# An antibody Fv against a DUF4326 domain-containing protein

## The starting interface

The starting design was an antibody Fv set against a DUF4326 domain-containing protein from the Terrabacteria group. Every structure and outcome here was computed, so each verdict reflects a modelled interface and no experiment.

Target sequence: MQKVVNRRKDREEVYIGRGSKWGNPFKVGEHGAKGECVQLFTEWICRGEGRYLLNQLGELEGKTLGCYCAPKGGTDHTHRPWVCHGQVLLALLQHRRAKLSRRAAA

Starting design: VH: EVQLQQSGAELVKPGASVKLSCTASGFSVTSKYMHWVKQRPEQGLEWIGRILPKLGLLKYDPKFQGKATITADTSSNAAYLQLSSLTSEDTAVYFCARGPFQLKYWGQGTLVTVSS VL: DIVLTQSPASLAVSLGQRATISCRASESVSDIVSEYMHWYQQKPGQPPKLLIYRVSNLQSGIPTRFSGSGSRTDFTLTINPVEADDVATYYCQQSFNFPLAFGGGTKLEIK

This is the structural model for those sequences.
């Protein structure tokens, strides 16, 4: 199962934090609380200016994601409440995987 | 304590423009989504648009594009709504509100009356 | 554009009874993360007041007799028991997609 890990604690295969194209443009404290910034990221990537990244999700498939916002020991999209935008990316990857399976079965 | 204080009521003639203000205390407008909502007398609520000044994110309901201009000013810690080419259909109370999604904090509203 | 249809337009309820207000969206207001339906109360001469956010989360300071439920396109605000202070107009609001939209409102009265 794919995870997002904290870069200070573990090694990632792909960096998704600030400075990368996968970074959350909404800063905790500045633009909202932690949970609000995750929801803002979701709006931005699914329906906003970041939507172009949905066509690039394949780059992340099967990779361990890393940022500074993940909890110690890592997390994934099954652990609520979400505290890291990496959990949004993992959920989008799961949705993409399910879509591709339906297309292949058709 | 978060508060939104709106400018006073306006009585204006058709064809004029008006600029409404919404001054924030307890937070900086530059980093928050500020919304504008219209309510005509005894009518429901209509979303006009929102702004997040720091990131330059601005959205309008297409019905208000050309009618409404939303701006913000960090030095005055205020958001603004300008309405142009006023008609009787613009007679309403205009609210500002804060929030990215749900609108927890609201100003008291500004009545704009367009009268010939 | 997503249209929110509230029913009924007005409702008269006896004190102590249950009031149920419906909001139907023309398209789903849910994604893989959340469901973006919110409820407001508005009394004459006042701004709207947030009651419920993201379907069923009670806003701080709102009495527990207010509750929300629903998913995708069908949402309900429930007031049980109704008290005199609840005389107001109630609005649903979606924040899923632009333009954001409010329902047409439901006026609650005590009979």
């Amino acid at each position: 199962m794919q995870k997002v890990v904290n870069r200070r604690k573990d090694r990632e295969e792909v960096y998704i934090g600030r400075g990368s194209k996968w970074g959350n443009p909404f800063k905790v404290g500045e633009h909202g609380a932690k949970g609000e910034c995750v929801q803002l990221f979701t709006e931005w990537i699914c329906r906003g200016e970041g939507r172009y990244l949905l066509n690039q999700l394949g780059e992340l498939e099967g990779k361990t994601l890393g940022c500074y916002c993940a909890p110690k020991g890592g997390t994934d999209h099954t652990h609520r409440p979400w505290v890291c935008h990496g959990q949004v990316l993992l959920a989008l990857l799961q949705h993409r995987r399910a879509k591709l399976s339906r297309r292949a079965a058709a | 304590e978060v508060q939104l204080q709106q400018s006073g009521a306006e009585l204006v003639k058709p064809g004029a423009s008006v600029k409404l203000s919404c001054t924030a205390s307890g937070f900086s407008v530059t980093s928050k989504y500020m919304h504008w909502v219209k309510q005509r007398p005894e009518q429901g609520l209509e979303w006009i648009g929102r702004i997040l000044p720091k990131l330059g994110l601005l959205k309008y309901d297409p019905k208000f594009q050309g009618k409404a201009t939303i701006t913000a000013d960090t030095s005055s810690n205020a958001a603004y709504l300008q309405l142009s080419s006023l008609t009787s259909e613009d007679t309403a109370v205009y609210f500002c509100a804060r929030g990215p999604f749900q609108l927890k904090y609201w100003g008291q509203g500004t009545l704009v009356t367009v009268s010939s | 554009d997503i249209v929110l249809t509230q029913s009924p337009a007005s409702l008269a309820v006896s004190l102590g009874q249950r009031a149920t207000i419906s909001c139907r969206a023309s398209e789903s207001v849910s994604d893989i993360v959340s469901e973006y339906m919110h409820w407001y109360q508005q009394k004459p001469g006042q701004p709207p007041k947030l009651l419920i956010y993201r379907v069923s989360n009670l806003q701080s300071g709102i009495p527990t007799r207010f509750s929300g439920s629903g998913s995708r396109t069908d949402f309900t605000l429930t007031i049980n028991p109704v008290e005199a202070d609840d005389v107001a107009t109630y609005y649903c609001q979606q924040s899923f997609n632009f333009p954001l939209a409010f329902g047409g409102g439901t006026k609650l009265e005590i009979k």

Numbering is sequential along each chain, and binder residues are marked VH or VL.

The Fv straddled a target helix. VH Tyr33, Pro100 and Phe101 packed on the helix's Leu40, and VH Arg50 formed a salt bridge with its Glu43. On one side, CDR-H1 and CDR-H2 met the target loop bearing Phe26, Glu30 and His31. On the other, VL covered the target's Thr42, Arg47 and Trp82, reaching as far as Ala91 and Leu92.

## The His31 loop and the central helix

Step 1 changed VH leucine 52 to aspartate and VL serine 34 to alanine. The leucine had packed on the target's His31, while the serine only grazed the target's Gln39. Predicted affinity fell sharply, and no reliable pose emerged. Placing a charge at a packing position may have been costly, but the mutations were not separated.

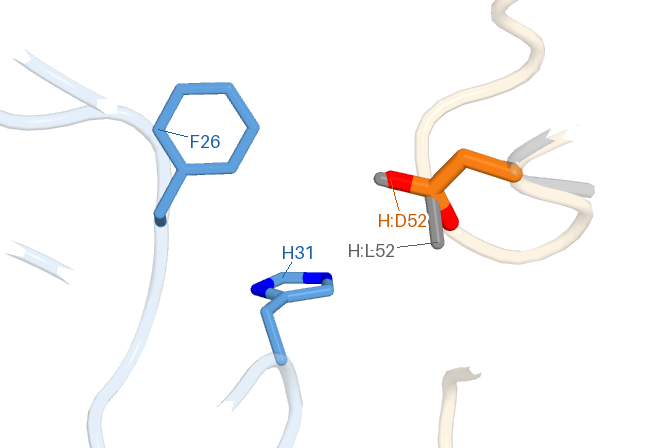
VH leucine 52 to aspartate, overlaid on the earlier pose near target Phe26 and His31, with the old side chain gray, the new one orange and target residues blue. Dashes in these pictures mark polar contacts in a single prediction; the description keeps to bonds found in a majority of the models.

Step 2, again from the starting design, changed VL serine 34 to asparagine and VL phenylalanine 98 to histidine. The old residues had brushed the target's Gln39 and Glu43, respectively. The result was a large predicted loss. The model could not place the variant with confidence, and such faint original contacts did little to explain why.

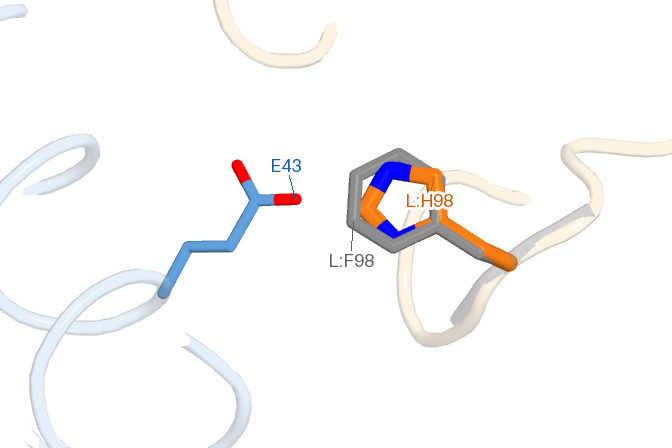
VL phenylalanine 98 to histidine, with target Glu43.

## CDR-L3 and the heavy-chain loops

Step 3 changed VL phenylalanine 96 to leucine. The phenylalanine had packed on the target's Arg47 and shared a backbone hydrogen bond with it. Computed binding went down, and the pose became uncertain. An aromatic ring can stack against arginine, so losing it may have mattered in this background.

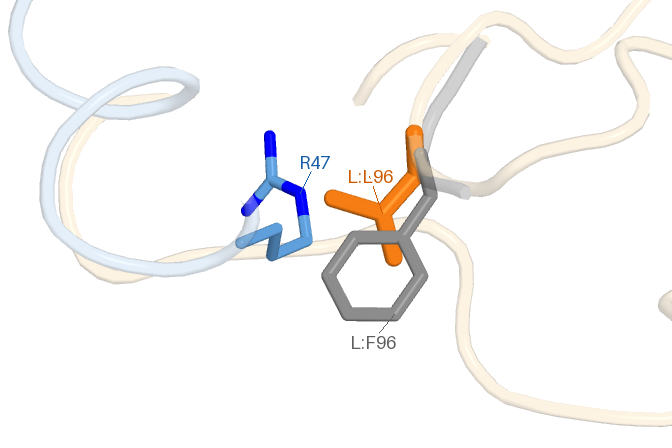
VL phenylalanine 96 to leucine, with target Arg47.

Step 4 changed VH lysine 104 to tyrosine, at a CDR-H3 position with no consistent target contact. The mutation was predicted to be strongly deleterious. No dependable pose resulted, and the contacts offered no explanation.

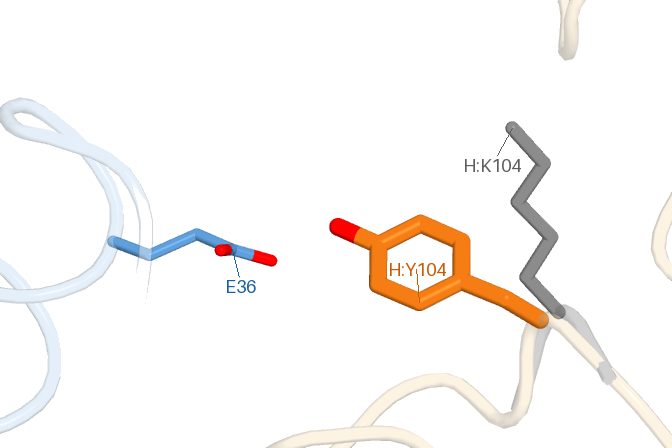
VH lysine 104 to tyrosine, overlaid on the earlier pose near target Glu36.

Step 5 changed VH proline 53 to arginine together with VL phenylalanine 96 to leucine. The proline had made no lasting target contact, and the phenylalanine had rested on the target's Arg47. Predicted affinity rose, and this pair replaced the starting design as the best design so far.

VL Leu96 kept both the packing and the backbone hydrogen bond, while VH Arg53 made no stable contact. Elsewhere, VH Lys32 gained a hydrogen bond to the backbone of the target's Glu30, and VH Pro100 reached the target's Glu36. Since the leucine alone had been a predicted loss, the arginine seemed to make the difference, perhaps because removing proline let the neighboring loops settle differently.

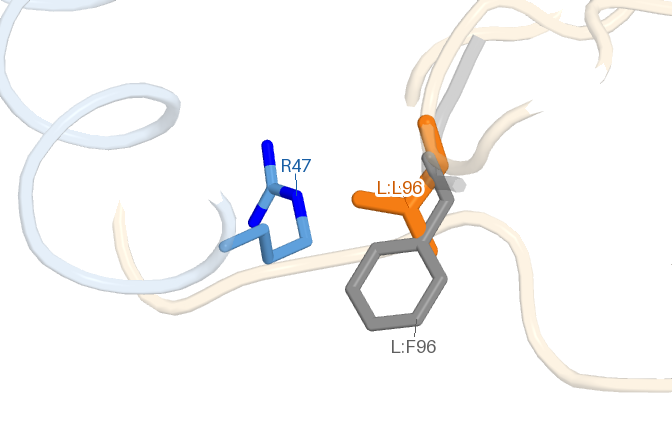
VL phenylalanine 96 to leucine, beside target Arg47.

## The Phe26 patch and its neighbors

Step 6 changed VH leucine 55 to isoleucine and VL aspartate 31 to glycine. The leucine had packed on the target's Phe26 and His31, and the aspartate had lain against the target's Thr42 and Arg47, forming a salt bridge with the latter. Computed binding dropped steeply, leaving no trustworthy pose. Glycine cannot make that salt bridge, and isoleucine branches closer to the backbone than leucine, so either could have been responsible.

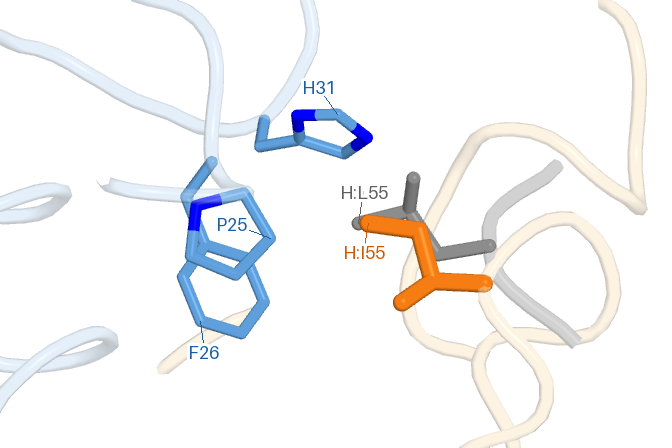
VH leucine 55 to isoleucine, with target Pro25, Phe26 and His31.

Step 7 changed VH leucine 57 to isoleucine, where the leucine had touched the target's Phe26 and Glu49. This brought a large predicted loss, and the model found no convincing placement. The two side chains are similar in size and hydrophobicity, which suggested that the position was sensitive to shape, particularly branching near the backbone.

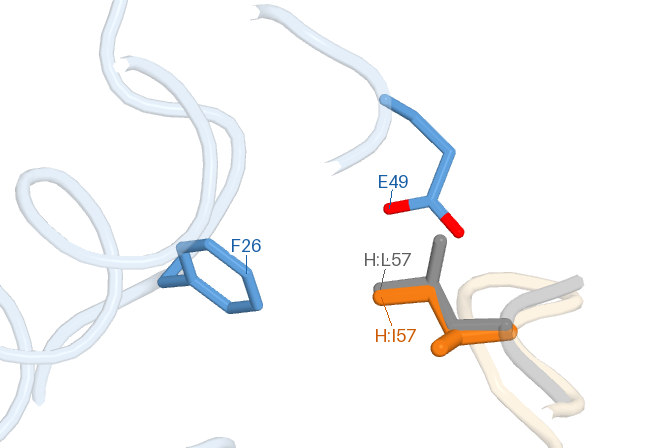
VH leucine 57 to isoleucine, with target Phe26 and Glu49.

## CDR-H3 on the central helix

Step 8 changed VH lysine 32 to serine, VH arginine 50 to tryptophan, VH phenylalanine 101 to tyrosine and VL asparagine 97 to isoleucine. The lysine had bonded to the backbone of the target's Glu30, and the arginine had paired with its Glu43. The phenylalanine had packed on the target's Gln39, Leu40 and Glu43, while the asparagine had scarcely met its Arg47.

Predicted affinity fell a long way, with no credible pose. Giving up the Glu43 salt bridge was a plausible cause, though no single mutation could be blamed.

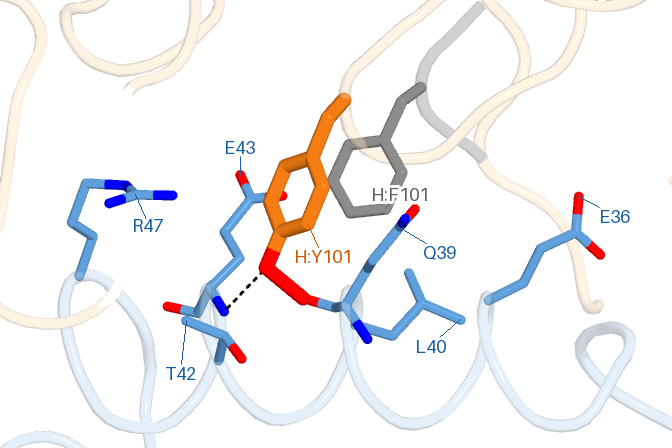
VH phenylalanine 101 to tyrosine, with target Glu36, Gln39, Leu40, Thr42, Glu43 and Arg47.

Step 9 changed VH serine 31 to tyrosine and VH phenylalanine 101 to tyrosine. The serine had packed against the target's Glu30 and hydrogen-bonded to it, and the phenylalanine had sat on the helix as before. The pair was predicted to be highly deleterious, and its pose was unresolved. Tyrosine's hydroxyl may fit poorly at VH 101, but it was never tried alone, and crowding at VH 31 could also explain this result.

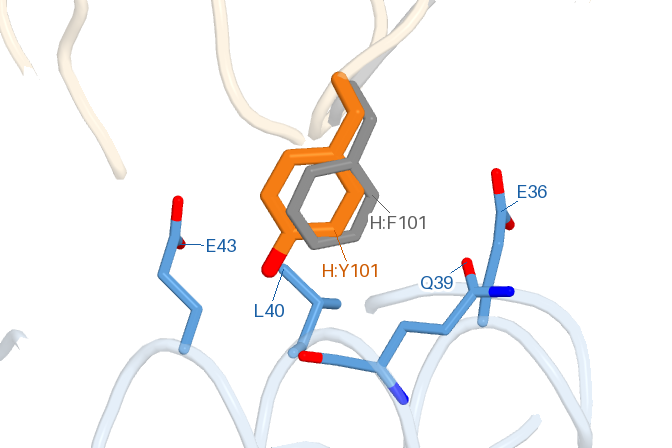
VH phenylalanine 101 to tyrosine, overlaid on the earlier pose near target Glu36, Gln39, Leu40 and Glu43.

## CDR-L1 between Gln39 and Trp82

Step 10 changed VL valine 33 to alanine. In the step 5 design, the valine had packed on the target's Thr42 and Trp82. Computed binding went up, making this the best design so far. Alanine kept that packing and restored a backbone hydrogen bond to the target's Arg80, which the starting design had also made. The smaller side chain probably let the loop sit closer.

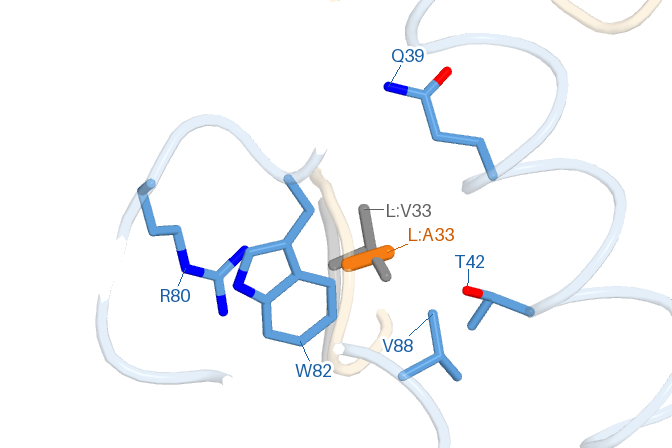
VL valine 33 to alanine, with target Gln39, Thr42, Arg80, Trp82 and Val88.

Step 11 changed VL serine 34 to asparagine, this time by itself. By then the serine packed on the target's Gln39. Predicted affinity declined, and the mutation was dropped. Asparagine only skimmed Gln39, and VL Asp31 and Ala33 both lost their packing on the target's Thr42. The larger side chain appeared to push CDR-L1 off the helix.

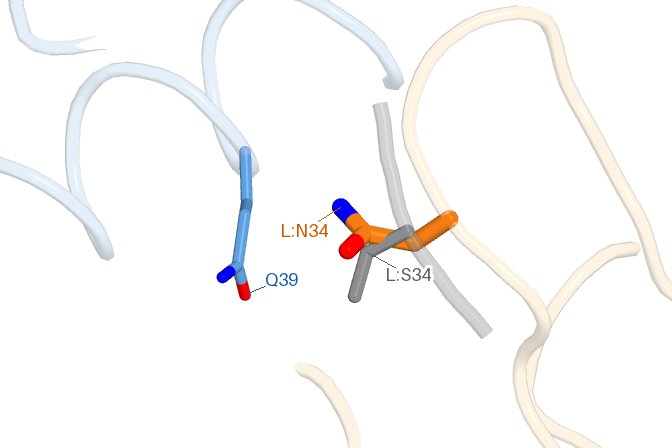
VL serine 34 to asparagine, with target Gln39.

Step 12 changed VL serine 34 to alanine and VL leucine 100 to histidine. The serine had rested on the target's Gln39, while the leucine had no regular target contact. The pair gave a predicted gain and became the best design so far.

VL Ala34 still packed on Gln39, VL His100 made no persistent contact, and VL Ile32 gained packing on the target's Trp82. A small residue at VL 34 fitted the idea of a close-lying loop. However, alanine had also been part of the large predicted loss in step 1, and an indirect contribution from histidine could not be excluded.

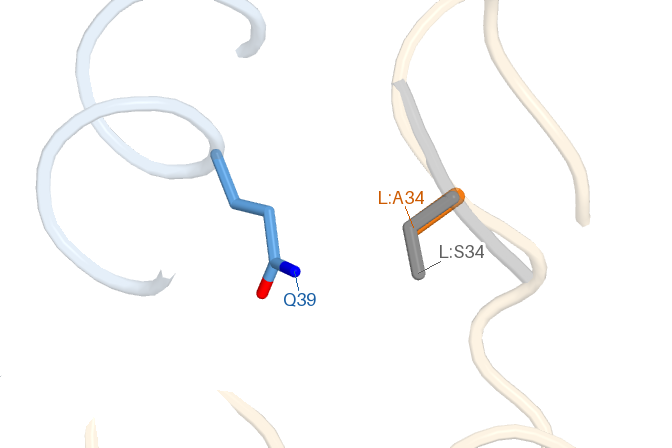
VL serine 34 to alanine, with target Gln39.

## The heavy-chain face and Arg47

Step 13 changed VH tyrosine 33 to histidine, lysine 54 to serine, leucine 57 to phenylalanine and lysine 104 to tyrosine, all in the same chain. Tyr33 had packed on the target's Leu40, Lys54 had formed a salt bridge with its Glu30, and Leu57 had packed on its Phe26. Lys104 had lacked a stable contact. The combination was predicted to be beneficial and was carried forward as the best design so far.

VH His33 stayed on Leu40, and VH Ser54 traded the salt bridge for a hydrogen bond to the target's His31. VH Phe57 spread across the target's Phe26, Trp44 and Glu49, a partly aromatic patch that plausibly suited a flat ring. VH Tyr104 packed on the target's Glu36 and hydrogen-bonded to it, while VL Tyr36 and Phe98 gained packing on the target's Gln39 and Glu43, respectively. No mutation could be credited individually, and step 4 suggested that Tyr104 depended on its surroundings.

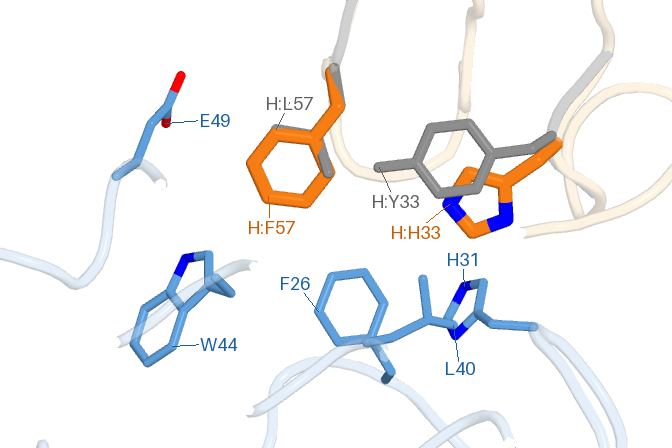
VH leucine 57 to phenylalanine and VH tyrosine 33 to histidine, with target Phe26, His31, Leu40, Trp44 and Glu49.

Step 14 changed VH glutamine 102 to arginine and VL leucine 96 to aspartate. The glutamine had grazed the target's Glu36, and the leucine had held the packing and backbone hydrogen bond with its Arg47. Computed binding decreased, so neither mutation was kept.

VH Arg102 found no steady partner. VL Asp96 formed a salt bridge with Arg47 and a backbone hydrogen bond with the target's Arg51, but VL Asp31 lost its own salt bridge and its packing on Thr42 and Arg47. The new aspartate may simply have competed with the old one.

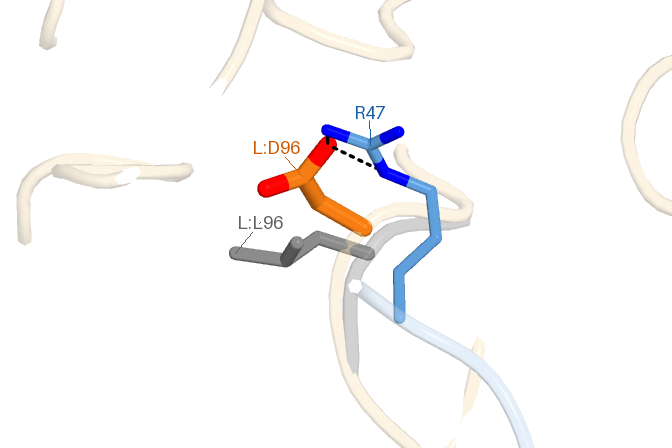
VL leucine 96 to aspartate, with the old binder overlaid on the new pose near target Arg47.

Step 15 changed VH histidine 33 to leucine and VH leucine 55 to tryptophan. The histidine had packed on the target's Leu40, and the leucine on its Pro25, Phe26 and His31. The outcome was a predicted loss, and the pair was discarded.

VH Leu33 kept its contact, and VH Lys32 gained packing on the target's Glu30. However, VH Trp55 no longer reached Phe26, VH Phe57 left the target's Trp44 and Glu49, and VL Ile32 left its Thr42. The bulky tryptophan may have displaced CDR-H2, although it was not tested alone.

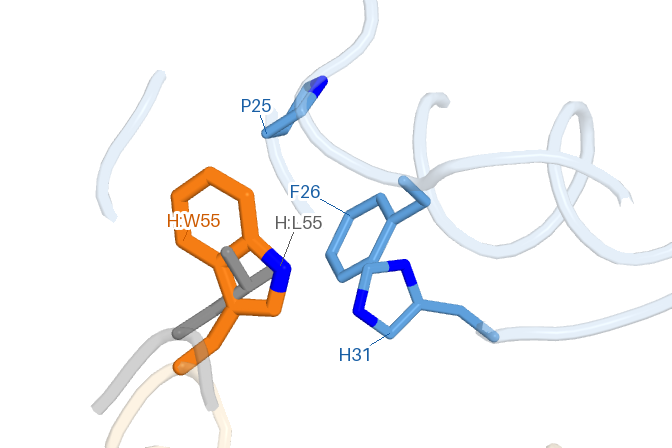
VH leucine 55 to tryptophan, with target Pro25, Phe26 and His31.

## The resulting complex

The best design overall came from step 13, with a confidently modelled interface and predicted binding far above that of the starting design. It carried VH His33, Arg53, Ser54, Phe57 and Tyr104, with VL Ala33, Ala34, Leu96 and His100.

Final design: VH: EVQLQQSGAELVKPGASVKLSCTASGFSVTSKHMHWVKQRPEQGLEWIGRILRSLGFLKYDPKFQGKATITADTSSNAAYLQLSSLTSEDTAVYFCARGPFQLYYWGQGTLVTVSS VL: DIVLTQSPASLAVSLGQRATISCRASESVSDIAAEYMHWYQQKPGQPPKLLIYRVSNLQSGIPTRFSGSGSRTDFTLTINPVEADDVATYYCQQSLNFPHAFGGGTKLEIK

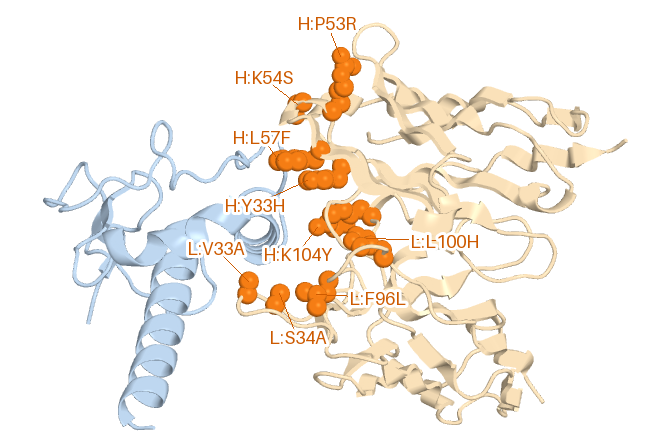
The whole final complex, with the target pale blue, the binder pale orange and side chains that differ from the start as orange spheres.

## What this target wants

On the central helix, the predictions favored VH Phe101, Pro100 and His33 around the target's Leu40, with positively charged VH Arg50 facing its Glu43. VH Tyr104 supplied a hydrogen bond to the target's Glu36, but only in a supportive background. Around the target's Phe26 and His31, they favored leucines at VH 52 and 55, a small polar residue at VH 54 and an aromatic ring at VH 57 extending toward the target's Trp44.

On the VL side, they favored small residues at 33 and 34, keeping CDR-L1 close to the target's Gln39, Thr42, Arg80 and Trp82. The target's Arg47 was best served by an acidic VL Asp31 and a nonpolar residue at VL 96.

The clearest mutations to avoid were isoleucine at VH 57 and asparagine at VL 34, each a predicted loss on its own. Aspartate at VH 52 or VL 96, isoleucine or tryptophan at VH 55, tyrosine at VH 101 and removal of the Glu43 or Arg47 salt bridge were disfavored only in combinations. Background mattered as well, since VL Leu96 and VH Tyr104 were each predicted to be deleterious alone, yet both belonged to the best design.